The target is a bacterial EfeO-type cupredoxin-like domain-containing protein, and the binder was an antibody Fv. All structures and binding outcomes described here came from computational prediction, not measurement.

Target sequence: MHLRRPRPSRLLWAVALVMGGAALAVAQEPAQHRREFTIVAKDYVFTPDRLEVSQDDLVKIILHSEDVPVSFAIDAYRIFKRVAGMSSISFEFRADQAGTFTFYCNLTTDPRCKDMRGVLSVRAR

Starting binder: VH: QVQLQQSGAELVRAGSSVKMSCKASGYTFTDYEMNWVKQRPGQGLEWIGYIDPEDGETSYNEKFKGKTTLTVDRSSSTAYMQLRSLTSEDAAVYFCARGEGENPKRSSTKRASWGQGTTLTVSS VL: DIQMTQTTSSLSASLGDRVTISCRASQDVRRFVNWYQQKPDGTVKLLIYYGSNLLSGVPSRFSGSGSGTDYSLTISNLEHEDIATYFCQQFLYDPWTFGGGTKLEIK

Here is the predicted structure of the unmutated complex.
Amino acid sequence: MHLRRPRPSRLLWAVALVMGGAALAVAQEPAQHRREFTIVAKDYVFTPDRLEVSQDDLVKIILHSEDVPVSFAIDAYRIFKRVAGMSSISFEFRADQAGTFTFYCNLTTDPRCKDMRGVLSVRAR
Amino acid sequence: QVQLQQSGAELVRAGSSVKMSCKASGYTFTDYEMNWVKQRPGQGLEWIGYIDPEDGETSYNEKFKGKTTLTVDRSSSTAYMQLRSLTSEDAAVYFCARGEGENPKRSSTKRASWGQGTTLTVSS
Amino acid sequence: DIQMTQTTSSLSASLGDRVTISCRASQDVRRFVNWYQQKPDGTVKLLIYYGSNLLSGVPSRFSGSGSGTDYSLTISNLEHEDIATYFCQQFLYDPWTFGGGTKLEIK
């Protein structure tokens, strides 16, 4: 039995502890879920470099650089953020567009950042 | 063509506040951070902080926290800087400067574009 | 804060000369250094980014060099339009910090 806090997904509510039984399905399905990711930039690599969320999730990104300044951009979501070396920023957005989106560094004063990239996957509901 | 047009010179009494503006054109205002820089006469440049016009998030040089408030009006593509409790140390030229970054779909505009500066004089 | 020091505040040279403007950081800035030109009318332009990269449209007589804590801007074949004050700036860590500037005059 793998019990965690009940999920707001309509698929999962395992509390469901043990009854043999039948569980009363409590529909705890908020209009959106909150998702939080910490992304570390180091040696011109984002870690993790893949984020998966559901459409309409409220996504919080904590972006930390361990070495040099970088930026984090997702064109479709109009996200363009800069973080200084050895520093962190955080920001939120609603993942209201389903699809697969590249996130990347676009700091034009450092030619080496242009190959930093990752993927945001937003699953349609 | 990227242009940052700053408001005109200000003469303001010590102890009061001033709010100056920086109107952006020639690019998508919400795609780039807006920085503010202070230059005292005959001296170097000091970075004040920036604002992200998309969501209004700010970051300040610690030296200017409490002195400075950065805001934007997205509908007019204008950034604002307010200075409060003015002293003679605040007399300077203040620049806005667009942040750097290249959106492949929107790039090719001038990098590190700076406004012409706003001169602030503080009277006793 | 990282201090950026330009020990030469004023420099006078002749047309056609080569000049070098120095900038020292208080700690290693890993080539995260920009150079700016401020013309007498107050306008400011980026010339060099990341230590040595020449911005498109800037004359090739401008060059940047350096690593670690020591950086320089070299202007060859000086022209009248080069009359300006030149600033170095580090952008490795916040707050961004600038050198005090070097004012270049042509004799």

The site combined a basic stretch (R78, K81, R82) with loops bearing V68, P69, G85 and N106 to D110, followed by P111 and R112. Binder residues are marked VH or VL and numbered sequentially along each chain, while unmarked residues belong to the target. Each mutant was built on, and compared with, the best design so far, called the incumbent.

The first substitution was VL Y50S, in CDR-L2, where the tyrosine lay against P111 and hydrogen-bonded to R112. It appeared to enhance predicted binding, and this mutant became the incumbent. The serine hydrogen-bonded to the T109 backbone, while VL R30 gained contacts with V68 and R112, and VL F32 with R112. Removing the ring may have let these neighbors settle closer.

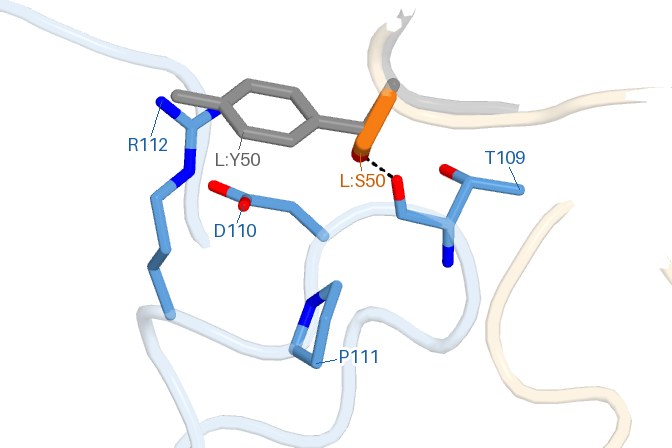
VL Y50S with target T109, D110, P111 and R112, showing the old side chain in gray, the new in orange and target residues in blue. Here and below, any dashes link polar atoms that lie close in one sampled model; the text goes by what most predictions agree on, which may be fewer bonds.

VH G99L replaced a CDR-H3 glycine that had no lasting contact with the target. The model suggested that it would compromise binding, so it was dropped. The leucine found no partner either. VH N103 reached F80, but VL F32 lost R112, hinting at an indirect effect through loop shape.

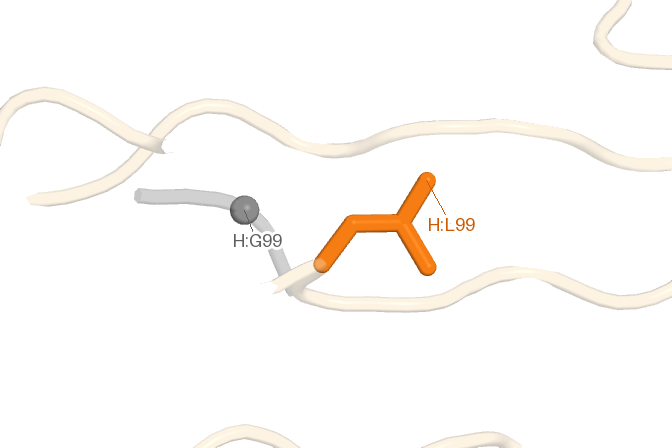
VH G99L, with the old binder laid onto the new pose and no target residue near enough to draw.

VH E54K/S59G altered CDR-H2, where the glutamate lay against R78 in a salt bridge and the serine made no stable contact. This form performed better than the incumbent in the prediction and replaced it. The lysine hydrogen-bonded to the R78 backbone despite their like charges, and the glycine remained out of contact. The pose shifted: VH E100 gained F80, R82 and the T108 backbone, while VH T30 lost R78 and VL W96 lost R82. The new seating may explain the gain, but neither substitution was tested alone.

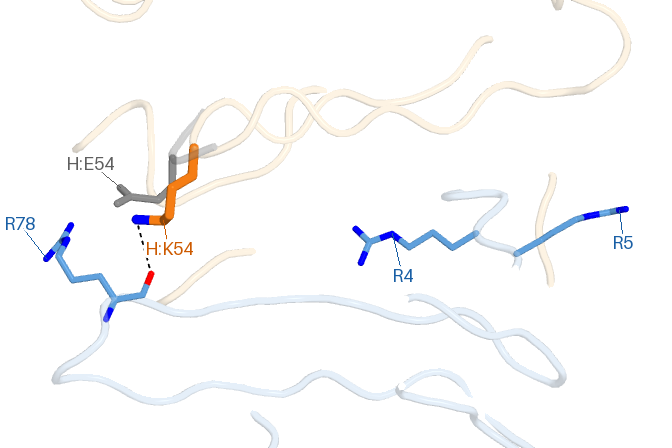
VH E54K with target R4, R5 and R78.

VH D52I removed a CDR-H2 aspartate that formed a salt bridge with K81. Predicted binding strength was far lower, and the incumbent stayed. No reliable pose emerged, leaving no contacts to inspect, but a hydrocarbon side chain cannot offset a lysine's charge.

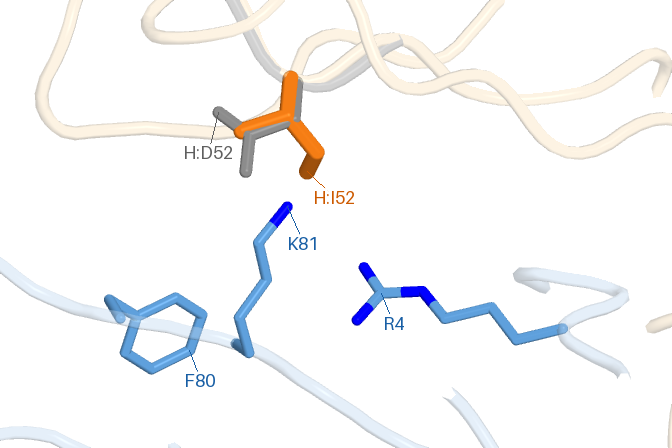
VH D52I laid onto the earlier pose, with target R4, F80 and K81.

VH N103G changed a CDR-H3 asparagine that only grazed N106. The modeled interaction was strengthened, and the substitution was carried forward. In a shifted pose, the glycine backbone hydrogen-bonded to N106. VH D31 packed against F80 and VH K54 against R78, while VH E100 left F80 and R82 but added a backbone bond to T108. Glycine's small size and flexibility probably let the loop fit more closely.

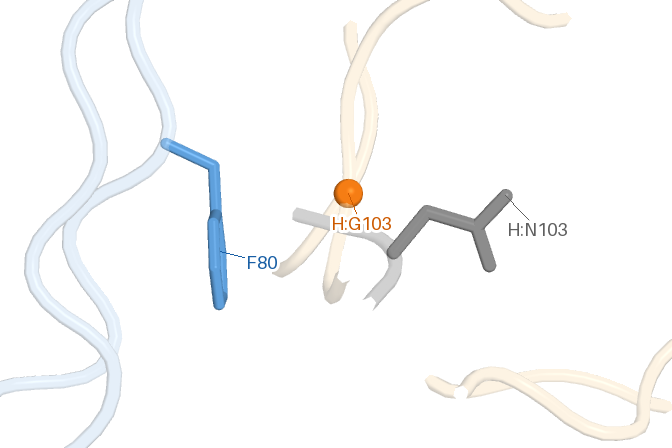
VH N103G near target F80, with the old binder laid onto the new pose.

VH G101L/VL R30F replaced a glycine that skimmed N106 to T109 and a CDR-L1 arginine that touched V68 and made a backbone hydrogen bond to R112. The pair appeared to impair modeled binding severely and was discarded. In a different pose, the leucine only brushed T108, and the phenylalanine met V68 and P69 without the R112 bond. Either substitution could have been responsible.

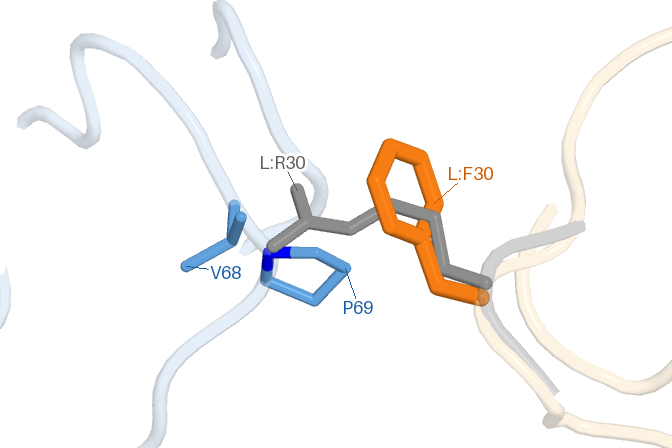
VL R30F with target V68 and P69, the old binder laid onto the new pose.

VH E57N changed a CDR-H2 glutamate that paired with K81 and rested on I89. Binding was predicted to be essentially untouched, and the incumbent was kept. The asparagine hydrogen-bonded to the S90 backbone instead, and VH K54 traded packing on R78 for a bond to the Y77 backbone. This salt bridge therefore seemed replaceable.

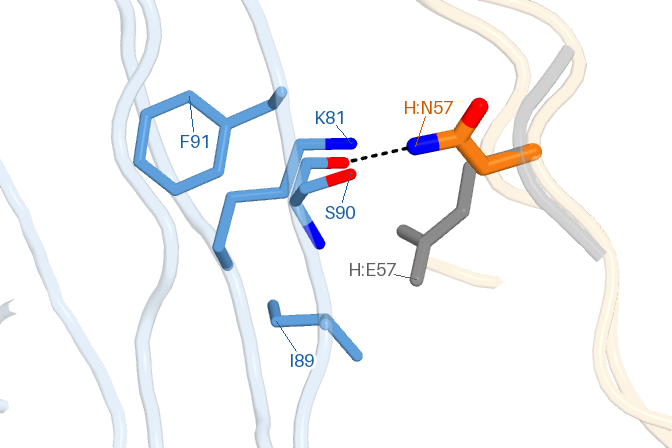
VH E57N with target K81, I89, S90 and F91.

In VL R31K/L92Y, the arginine had been in faint contact with R112, and the CDR-L3 leucine had packed against V68 and shared a backbone hydrogen bond with G85. This form was predicted to perform worse than the incumbent and was set aside. The lysine stayed marginal, the tyrosine kept the leucine's contacts and added P69, and VH G101 bonded to the L107 backbone. These contacts did not explain the decline.

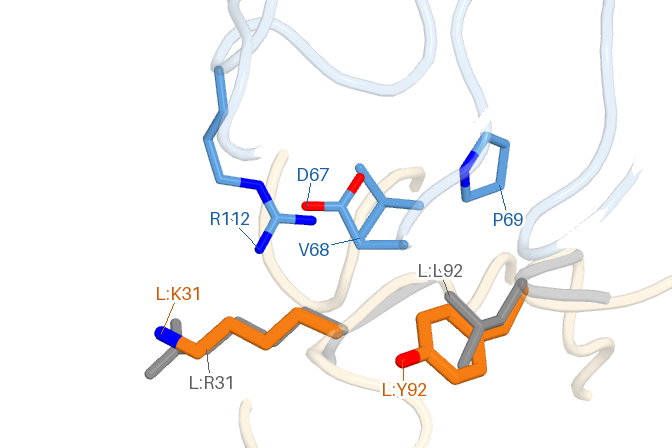
VL R31K/L92Y with target D67, V68, P69 and R112.

VH G103F/VL W96Y replaced the glycine bonded to N106 and a CDR-L3 tryptophan that by then lay against R82 again. Computed binding strength was far below the incumbent's, so neither was kept. The tyrosine held R82 and added a hydrogen bond, while the phenylalanine spread over A73, D75 and R78 to F80. The N106 bond disappeared, as did the VH E100 backbone bond to T108 and the packing of VH D31 and VH P104 on F80. The phenylalanine may have displaced its neighbors, though the tyrosine could also have contributed.

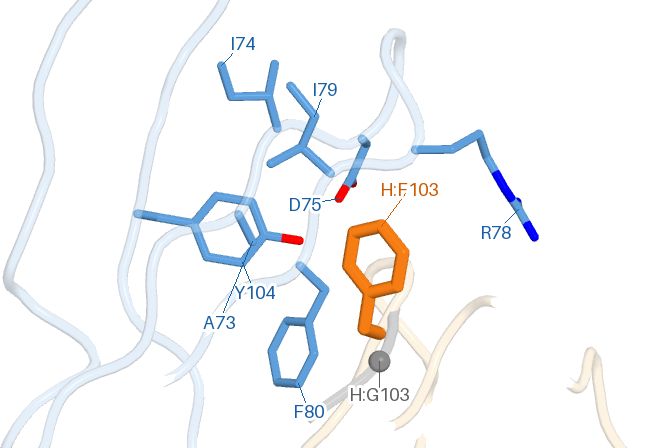
VH G103F with target residues including A73, D75, R78, I79 and F80.

VL S50L/L92V changed the serine bonded to the T109 backbone and the leucine touching V68 and G85. The predicted interaction was undermined, and the incumbent stood. VL L50 met D110 and R112 but could not make the hydroxyl's bond, and VL F32 lost R112. The valine kept G85 but touched P69 instead of V68. Either change might account for the loss.

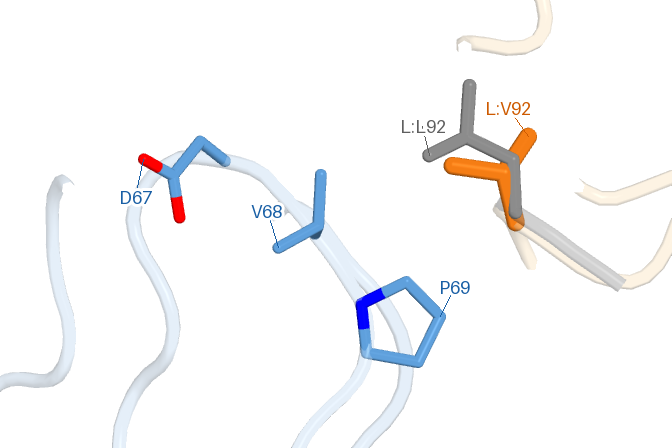
VL L92V with target D67, V68 and P69.

VH G101Y/G103F put aromatic rings in place of the glycines that skimmed N106 to T109 and bonded to N106, respectively. The pair appeared to weaken predicted binding and was not adopted. Both rings reached F80, and the tyrosine also contacted N106 and T108. VH E102 now made a backbone bond with N106, but VH P104 lost F80. The added packing may not have repaid the cost of reshaping the loop.

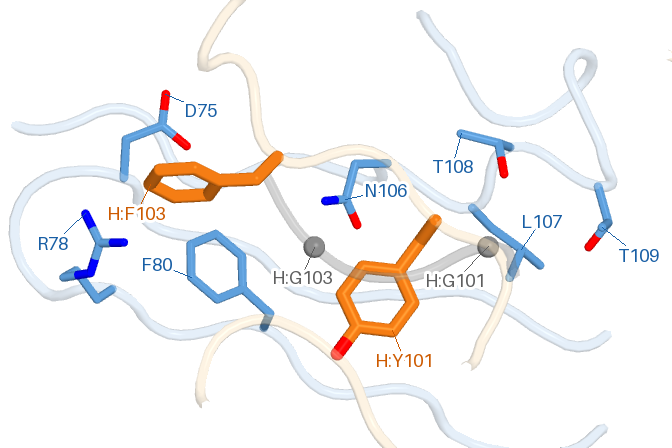
VH G101Y/G103F with target residues including F80, N106, T108 and T109.

VH D52N turned the aspartate paired with K81 into its amide. Binding would probably be severely compromised, according to the model, and the aspartate stayed. Again no dependable pose was found. Because asparagine keeps nearly the same shape, this result and VH D52I together pointed to a need for the negative charge.

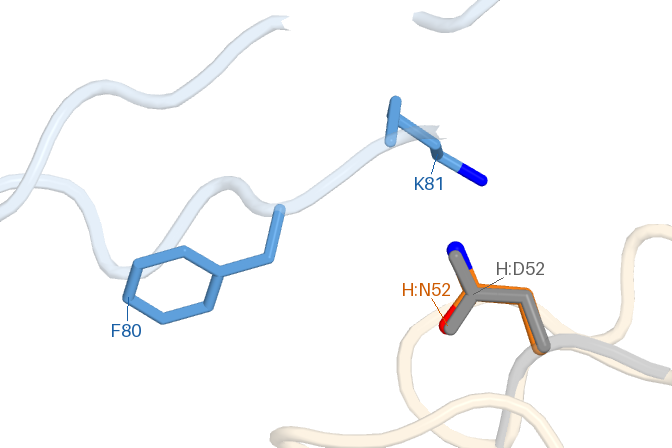
VH D52N laid onto the earlier pose, with target F80 and K81.

VH G103S added a small polar side chain to the glycine bonded to N106. This form fell behind the incumbent in the prediction and was dropped. The serine only brushed F80 and N106, VH P104 lost F80, and VH E100 lost its backbone bond to T108. Even a short side chain seemed to disturb the loop.

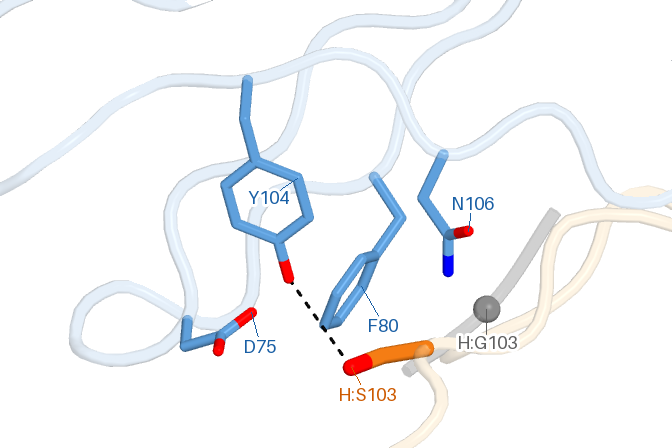
VH G103S with target D75, F80, Y104 and N106, the old binder laid onto the new pose.

VL L92E introduced a charge where the leucine met V68 and G85. Predicted binding strength was much lower, and the leucine was retained. The model could not place this mutant with confidence. A carboxylate would plausibly be ill suited to nonpolar V68 and the nearby acidic D67.

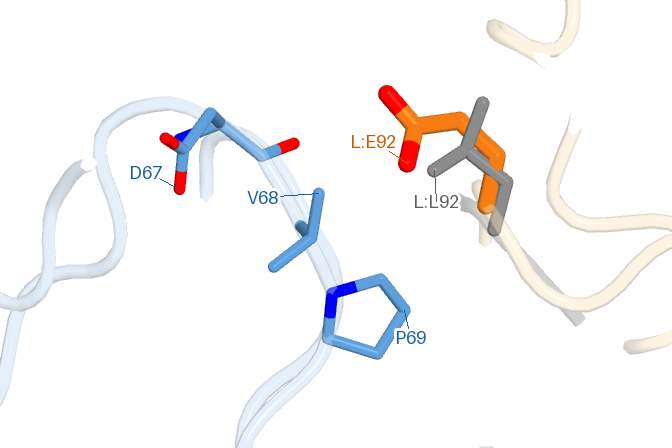
VL L92E with target D67, V68 and P69.

VH D31F replaced a CDR-H1 aspartate that formed a salt bridge with R78 and touched F80. The modeled interaction was roughly preserved, leaving the incumbent in place. The ring packed against both residues, perhaps offsetting the loss of the salt bridge and of the VH E100 backbone bond to T108.

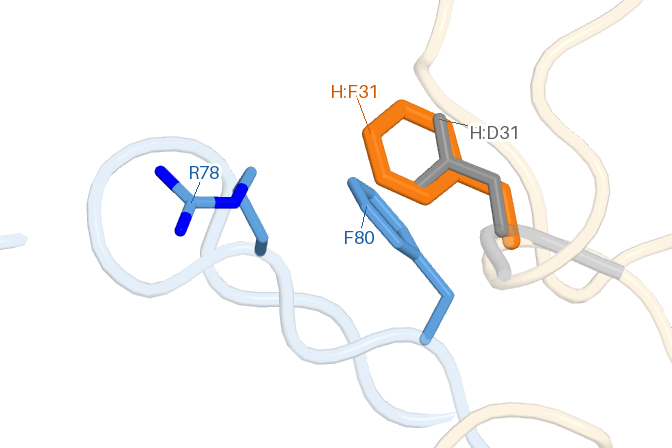
VH D31F with target R78 and F80.

VH G103A added just a methyl group to the glycine bonded to N106. It appeared to impair predicted binding and was not kept. The N106 bond survived, and VH G101 gained bonds to S71 and T108. VH E100 exchanged its backbone bond to T108 for packing on T109, and VH E33 lost its packing on R82. The N106 bond alone thus seemed insufficient, and glycine's conformational freedom probably mattered too.

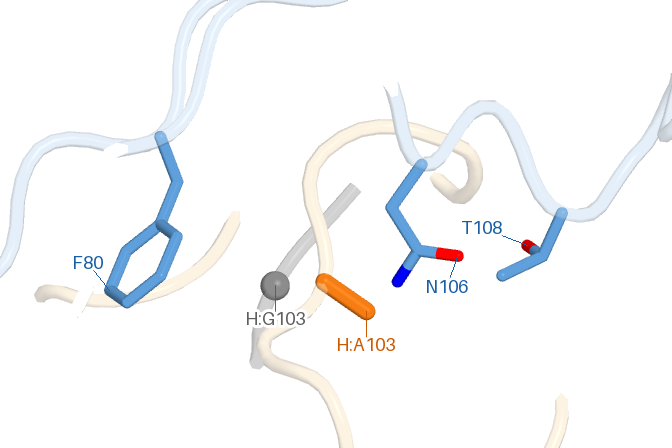
VH G103A with target F80, N106 and T108.

VH E57F placed a ring where the glutamate met K81 and I89. The prediction was that binding would suffer greatly, so the incumbent remained. The phenylalanine packed against both residues, and CDR-H3 gained contacts with N106 and D75, but VH D31 lost F80, VH G103 its N106 bond, and VL R30 its contact with V68. Since neutral asparagine had been tolerated, bulk or lost polarity was a likelier cause than lost charge.

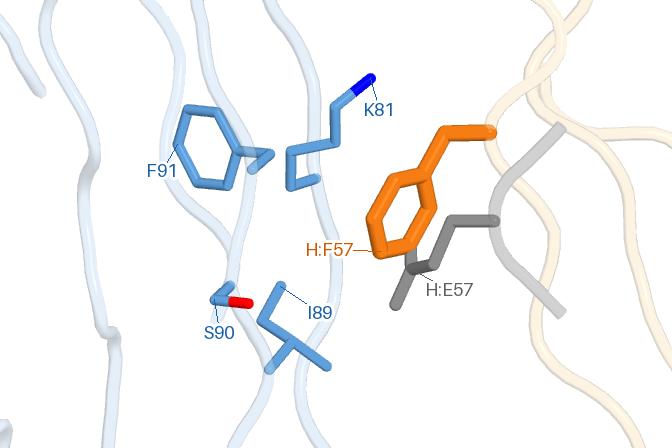
VH E57F with target K81, I89, S90 and F91.

The best design overall carried VL Y50S and VH E54K/S59G/N103G, and was predicted to bind far better than the starting Fv, with a confidently modeled interface.

Final binder: VH: QVQLQQSGAELVRAGSSVKMSCKASGYTFTDYEMNWVKQRPGQGLEWIGYIDPKDGETGYNEKFKGKTTLTVDRSSSTAYMQLRSLTSEDAAVYFCARGEGEGPKRSSTKRASWGQGTTLTVSS VL: DIQMTQTTSSLSASLGDRVTISCRASQDVRRFVNWYQQKPDGTVKLLIYSGSNLLSGVPSRFSGSGSGTDYSLTISNLEHEDIATYFCQQFLYDPWTFGGGTKLEIK

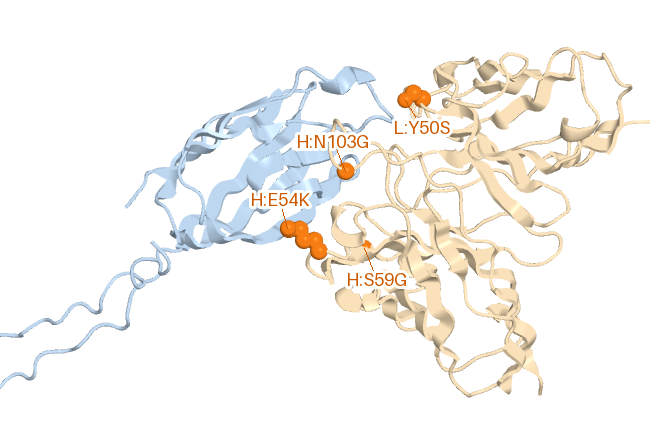
The final complex, with the target in pale blue, the binder in pale orange and side chains that differ from the start as orange spheres.

For this target, the predictions favor acidic side chains facing K81 and R82. VH D52 was the clearest requirement, accompanied by VH D55 at K81 and by VH E33 and VL D94 at R82, although those others were never varied. Not every salt bridge was needed: VH 57 accepted a polar amide, VH 31 accepted a ring against R78 and F80, and VH 54 carried lysine in the best design.

Along N106 to T109, the predictions favor small residues and hydrogen bonds involving backbone, with glycine at VH 103 and serine at VL 50. Around V68 and P69 they favor nonpolar packing, supplied by VL L92 and VL F32. They argue against neutralizing VH D52, putting an acid at VL 92 or a bulky ring at VH 57, and enlarging the CDR-H3 glycines, with the firmest evidence among those glycines at VH 103.